# Designing a minibinder for protein-L-isoaspartate O-methyltransferase

The target is protein-L-isoaspartate O-methyltransferase from Hyphomicrobiales.

Target sequence: MQSRSETLRKAYAARILRLAGVRDPRLESAFAAVPREDFVGPPPWRVSGGLFGLSGGDRDIAALYDDVLVAIDARRGINNGQPSLHARGLAALAVKEGETVVQVGAGAGYYTAILARLVGPSGKVVAYEIEADLADKARANLAGFPQVEVRAGSGVAEDLPKAEAIIVNAAATHPVRAWLDALAPGGRLLFPLQAAGSSGAMLMITRPRDGGDAWPARLFGGVVFIACEGAQDPAAGRRLDAAFRRGGAEGVRWLRFGPAPASEAWLAGDGWALAPKMSQTSG

Starting binder sequence: SARYYIRRLLRLPGLPRRQRRFLRRLERMPDGRRAYNLIRLSATGIAGVPREVVRILAEMREYLRRQ

All structures and changes in binding described here come from computation, not experiment.

## Helix 4 and the contacts around target L51 and F52

Trial 1. What does R61E do in the binder's helix 4?

Prediction: R61E gives a better predicted binder and becomes part of the parent sequence, the design on which further replacements are made. The arginine only grazes target A196 and G197, and the glutamate has no lasting contact. Reversing a charge on this arginine-rich binder may improve its electrostatics, but the contacts do not explain the gain.

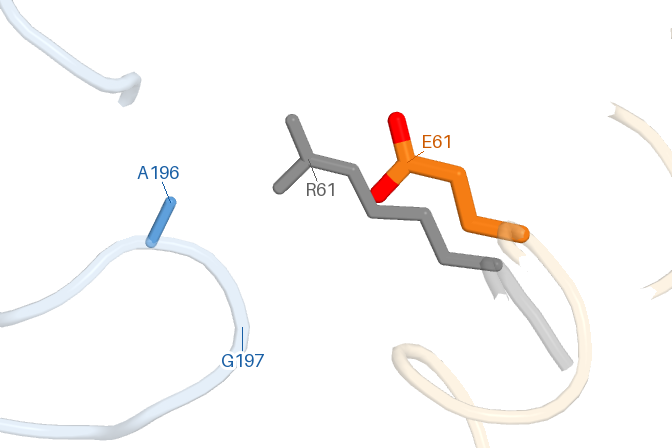
R61E near target A196 and G197, with the old side chain in gray, the new one in orange and target residues in blue. Dashes in these pictures mark polar contacts in a single prediction; the discussion ignores those that don't recur across predictions.

Trial 2. How does L23A, in helix 2, fare?

Prediction: L23A is disfavored by the calculation and is set aside. The leucine rests against the aromatic ring of target F52, a contact that alanine does not maintain. The lost hydrophobic packing probably matters more than a new hydrogen bond from binder Q19 to the backbone of target G50.

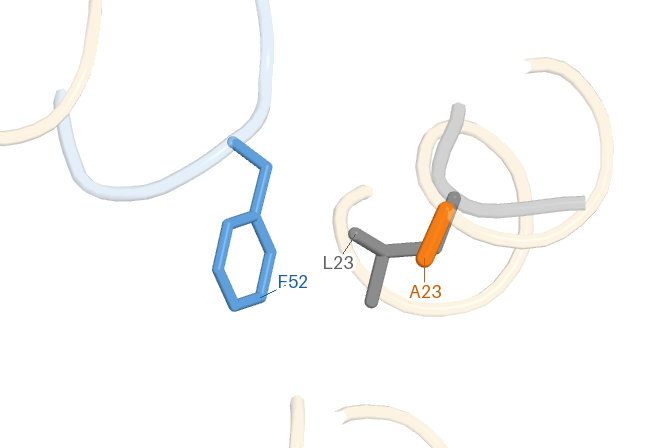
L23A beside target F52.

Trial 3. What happens with P50Y, in the loop before helix 4?

Prediction: With P50Y the design is less likely to bind, by the model, so proline stays. The proline lies against target L51, whereas tyrosine, despite its size, finds no stable partner on the target.

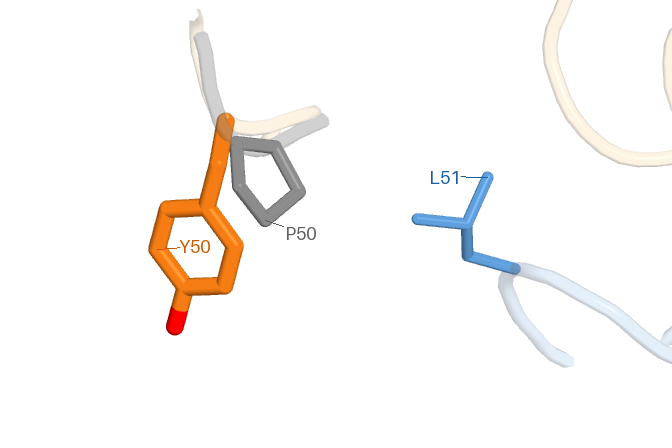
P50Y beside target L51.

Trial 4. What about P50D at the same position?

Prediction: P50D makes a poorer predicted binder than the parent sequence and is dropped. Aspartate also loses the contact with target L51. Since a large aromatic and a small acid both fall short, proline may supply a close nonpolar fit, a restrained loop, or both.

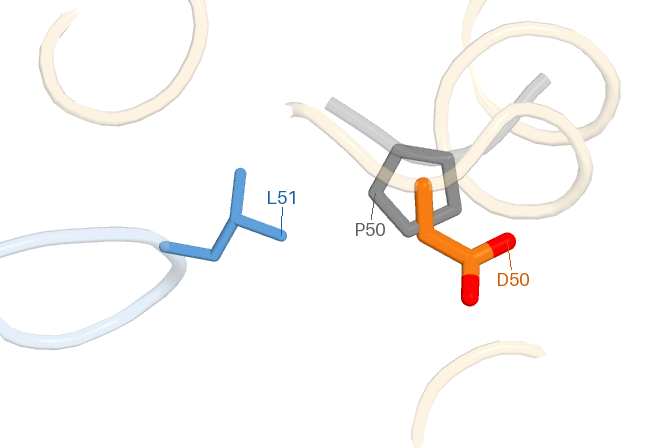
P50D beside target L51.

Trial 5. What is the effect of L12A, in the loop after helix 1?

Prediction: The calculation disfavors L12A, and leucine is retained. Its glancing contact with target F52 disappears, while binder N37 gains contact with target R76. So small a loss hardly explains the result; the leucine may also help support the binder's own loop.

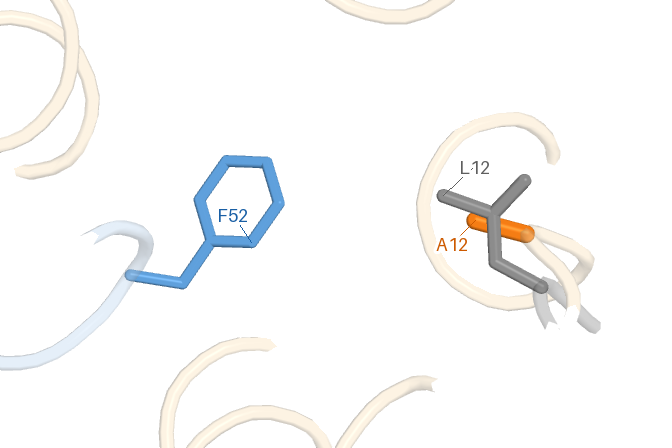
L12A near target F52.

Trial 6. How does helix 2 respond to L23R?

Prediction: L23R yields a far poorer predicted binder and is discarded. The model cannot place this variant reliably on the target, so its contacts are unknown. Taken with L23A, the result suggests that target F52 needs a sizeable nonpolar neighbor here, and that a charge is harder to accommodate than a gap.

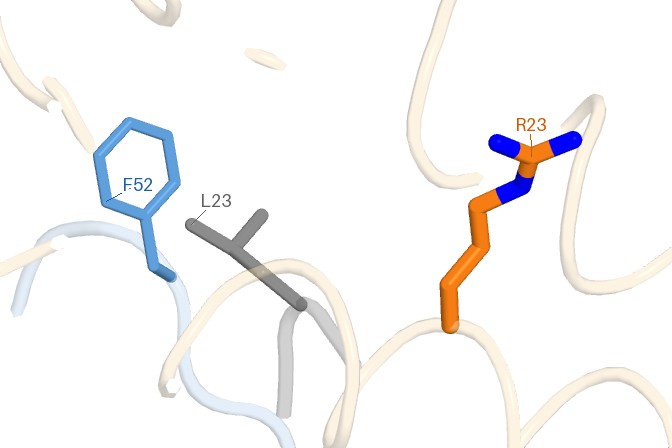
L23R laid onto the parent sequence's pose, with target F52.

Trial 7. What does F22T do, one position along helix 2?

Prediction: F22T is about as likely to bind as the parent sequence, by the model, and is not adopted. The phenylalanine covers target F52, G53 and L54. Threonine instead forms a hydrogen bond to the backbone of target F52, which may compensate for the lost packing.

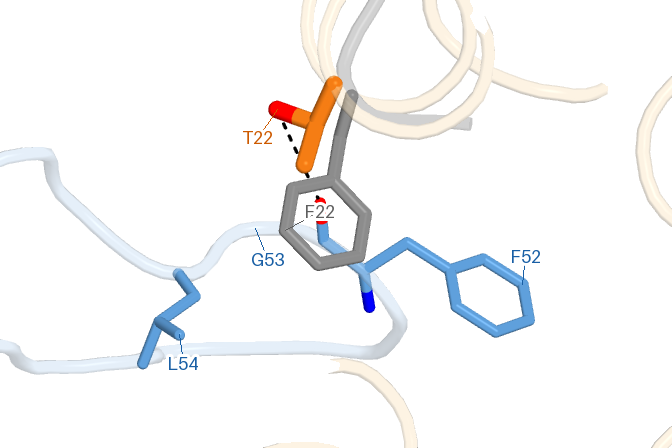
F22T with target F52, G53 and L54.

Trial 8. What comes of R18A, also in helix 2?

Prediction: The calculation is essentially indifferent to R18A, and the parent sequence stands. Arginine and alanine alike only brush target F52, so this side chain appears to contribute little to the interface.

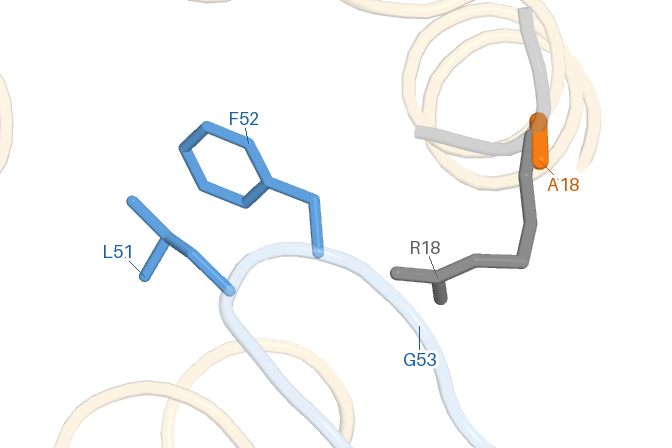
R18A near target L51, F52 and G53.

## Helix 3 and the surrounding side-chain contacts

Trial 9. How does L41A, in the binder's helix 3, fare?

Prediction: L41A is strongly disfavored by the calculation and is not kept. The leucine nestles among target A71, A74, G77, I78 and N79. Alanine preserves the hydrogen bond from its backbone to target N79 but packs only against target G77, so the penalty probably comes from leaving this site largely unfilled.

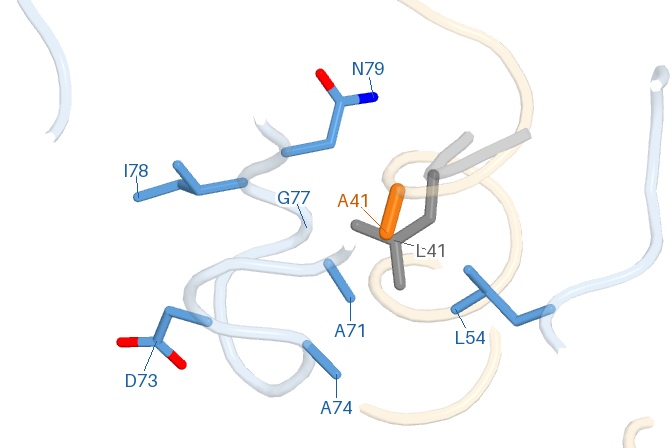
L41A among target residues including A71, A74, G77, I78 and N79.

Trial 10. What happens with V49A, in the loop after the binder's strand?

Prediction: V49A is a poorer predicted binder, so valine remains. Valine sits against both target L51 and V224, which alanine scarcely reaches. Binder Q19 also loses its packing with target L51, and binder I46 with target Q82, although binder S42 gains a backbone hydrogen bond with target L51. Valine's bulk may help seat this whole region.

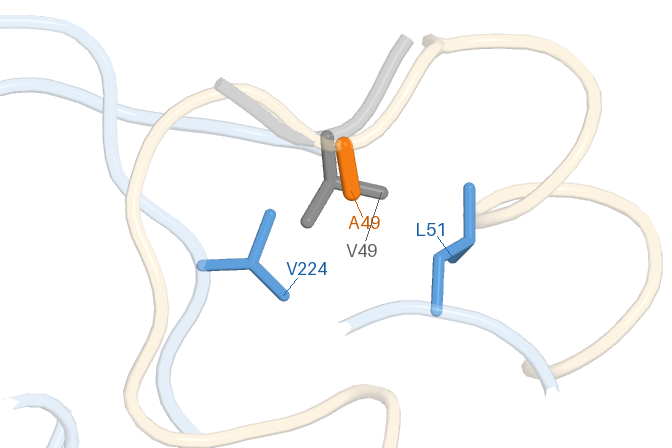
V49A with target L51 and V224.

Trial 11. What does L41M do in helix 3?

Prediction: L41M is neither a better nor a poorer predicted binder to any clear degree, and leucine stays. Methionine keeps the packing with target A71, G77 and N79 and the backbone hydrogen bond, giving up target A74 and I78 while reaching target L54. A flexible hydrophobic side chain of similar size seems an adequate substitute.

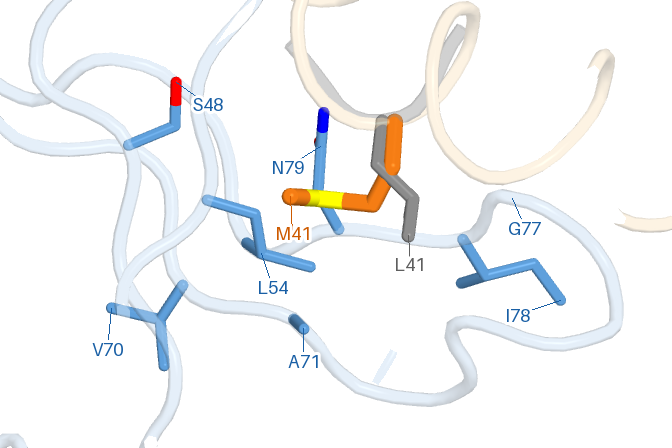
L41M among target residues including L54, A71, G77 and N79.

Trial 12. What is the effect of F22I, back in helix 2?

Prediction: By the model, F22I is less likely to bind, and it is left out. Isoleucine retains contact with target G53 but loses target F52 and L54, though binder S42 now meets target F52. Hydrophobicity alone appears insufficient: isoleucine offers neither the ring's broad face nor the hydrogen bond that threonine makes.

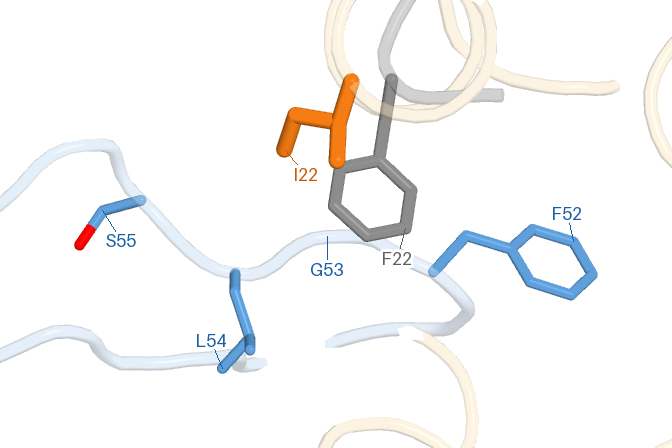
F22I with target F52, G53, L54 and S55.

Trial 13. How does helix 3 respond to L41N?

Prediction: L41N is far less likely to bind, by the model, and the parent sequence is unchanged. No dependable bound arrangement emerges from which to read new contacts. Asparagine resembles leucine in shape, so its polar amide is the likely difficulty at a site that accepts leucine and methionine.

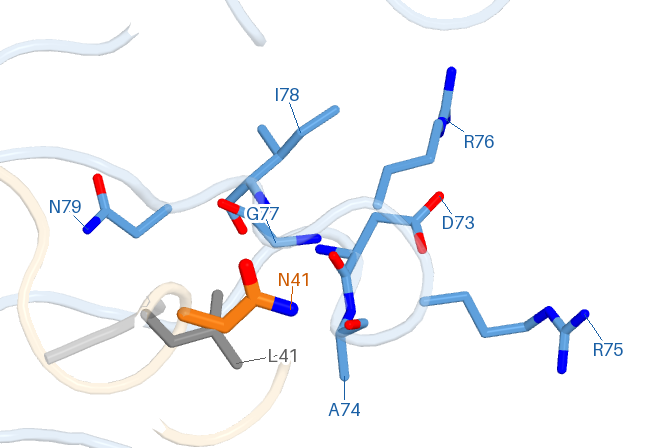
L41N laid onto the parent sequence's pose, with target D73 through N79.

## The binder's strand and the region of target N79

Trial 14. What comes of G45N, in the binder's strand?

Prediction: G45N is strongly favored by the calculation and joins R61E in the parent sequence. Glycine forms backbone hydrogen bonds with target Q82 and V224. Asparagine keeps these and uses its side chain to hydrogen-bond with target N79 and the backbone of target I226. An amide can both donate and accept hydrogen bonds, and these added links plausibly account for the gain. Elsewhere, binder L41 picks up target L54, and binder Q19 stops packing against target L51.

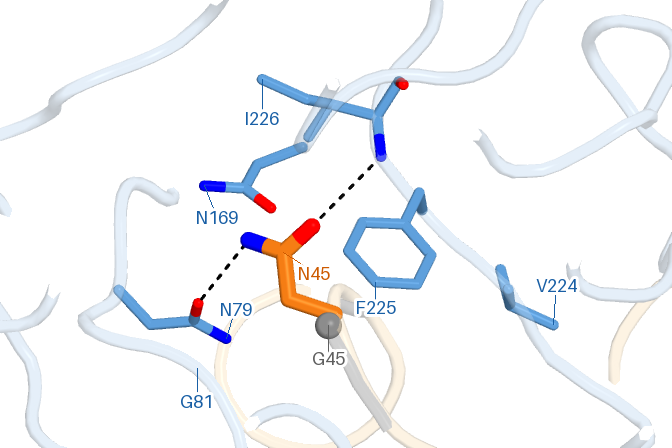
G45N among target residues including N79, V224 and I226.

Trial 15. What does L41N do with G45N in place?

Prediction: L41N gives a far poorer predicted binder than the new parent sequence and is rejected. This asparagine keeps the backbone hydrogen bond to target N79 and touches target L54 and G77, but loses leucine's packing with target A71, A74, I78 and N79. The added hydrogen bonds at the strand apparently cannot substitute for nonpolar bulk here.

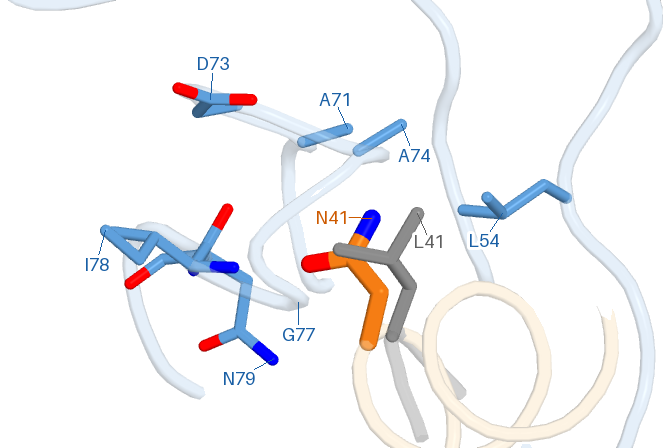
L41N among target residues including L54, A71, A74, G77, I78 and N79.

## The interface as a whole

The best design overall is R61E+G45N, a far better predicted binder than the start, with a confidently modelled interface.

Final binder sequence: SARYYIRRLLRLPGLPRRQRRFLRRLERMPDGRRAYNLIRLSATNIAGVPREVVRILAEMEEYLRRQ

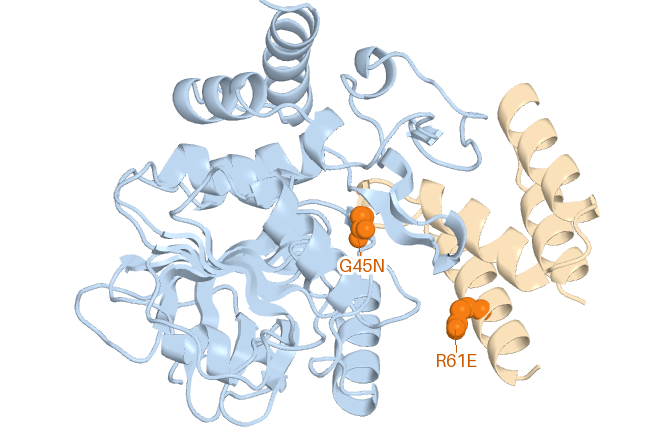
The final complex, with the target in pale blue, the binder in pale orange and the R61E+G45N side chains as orange spheres.

What does this target want from a binder?

The predictions favor a binder strand whose backbone pairs with target Q82 and V224, with asparagine at binder position 45 adding hydrogen bonds to target N79 and I226. At binder position 41 they favor leucine or methionine, filling the site around target A71, G77 and N79.

Around target L51 and F52, they favor nonpolar support from binder L23, V49 and P50, along with the more peripheral L12. Binder position 22 accepts either phenylalanine's ring or threonine's hydrogen bond. At the margins, glutamate is preferred to arginine at binder position 61, while position 18 tolerates alanine.

The replacements most strongly disfavored by the calculation are alanine or asparagine at binder position 41 and arginine at 23. The predictions also argue against trimming binder L12, L23 or V49 to alanine, placing isoleucine at 22, or exchanging binder P50 for tyrosine or aspartate.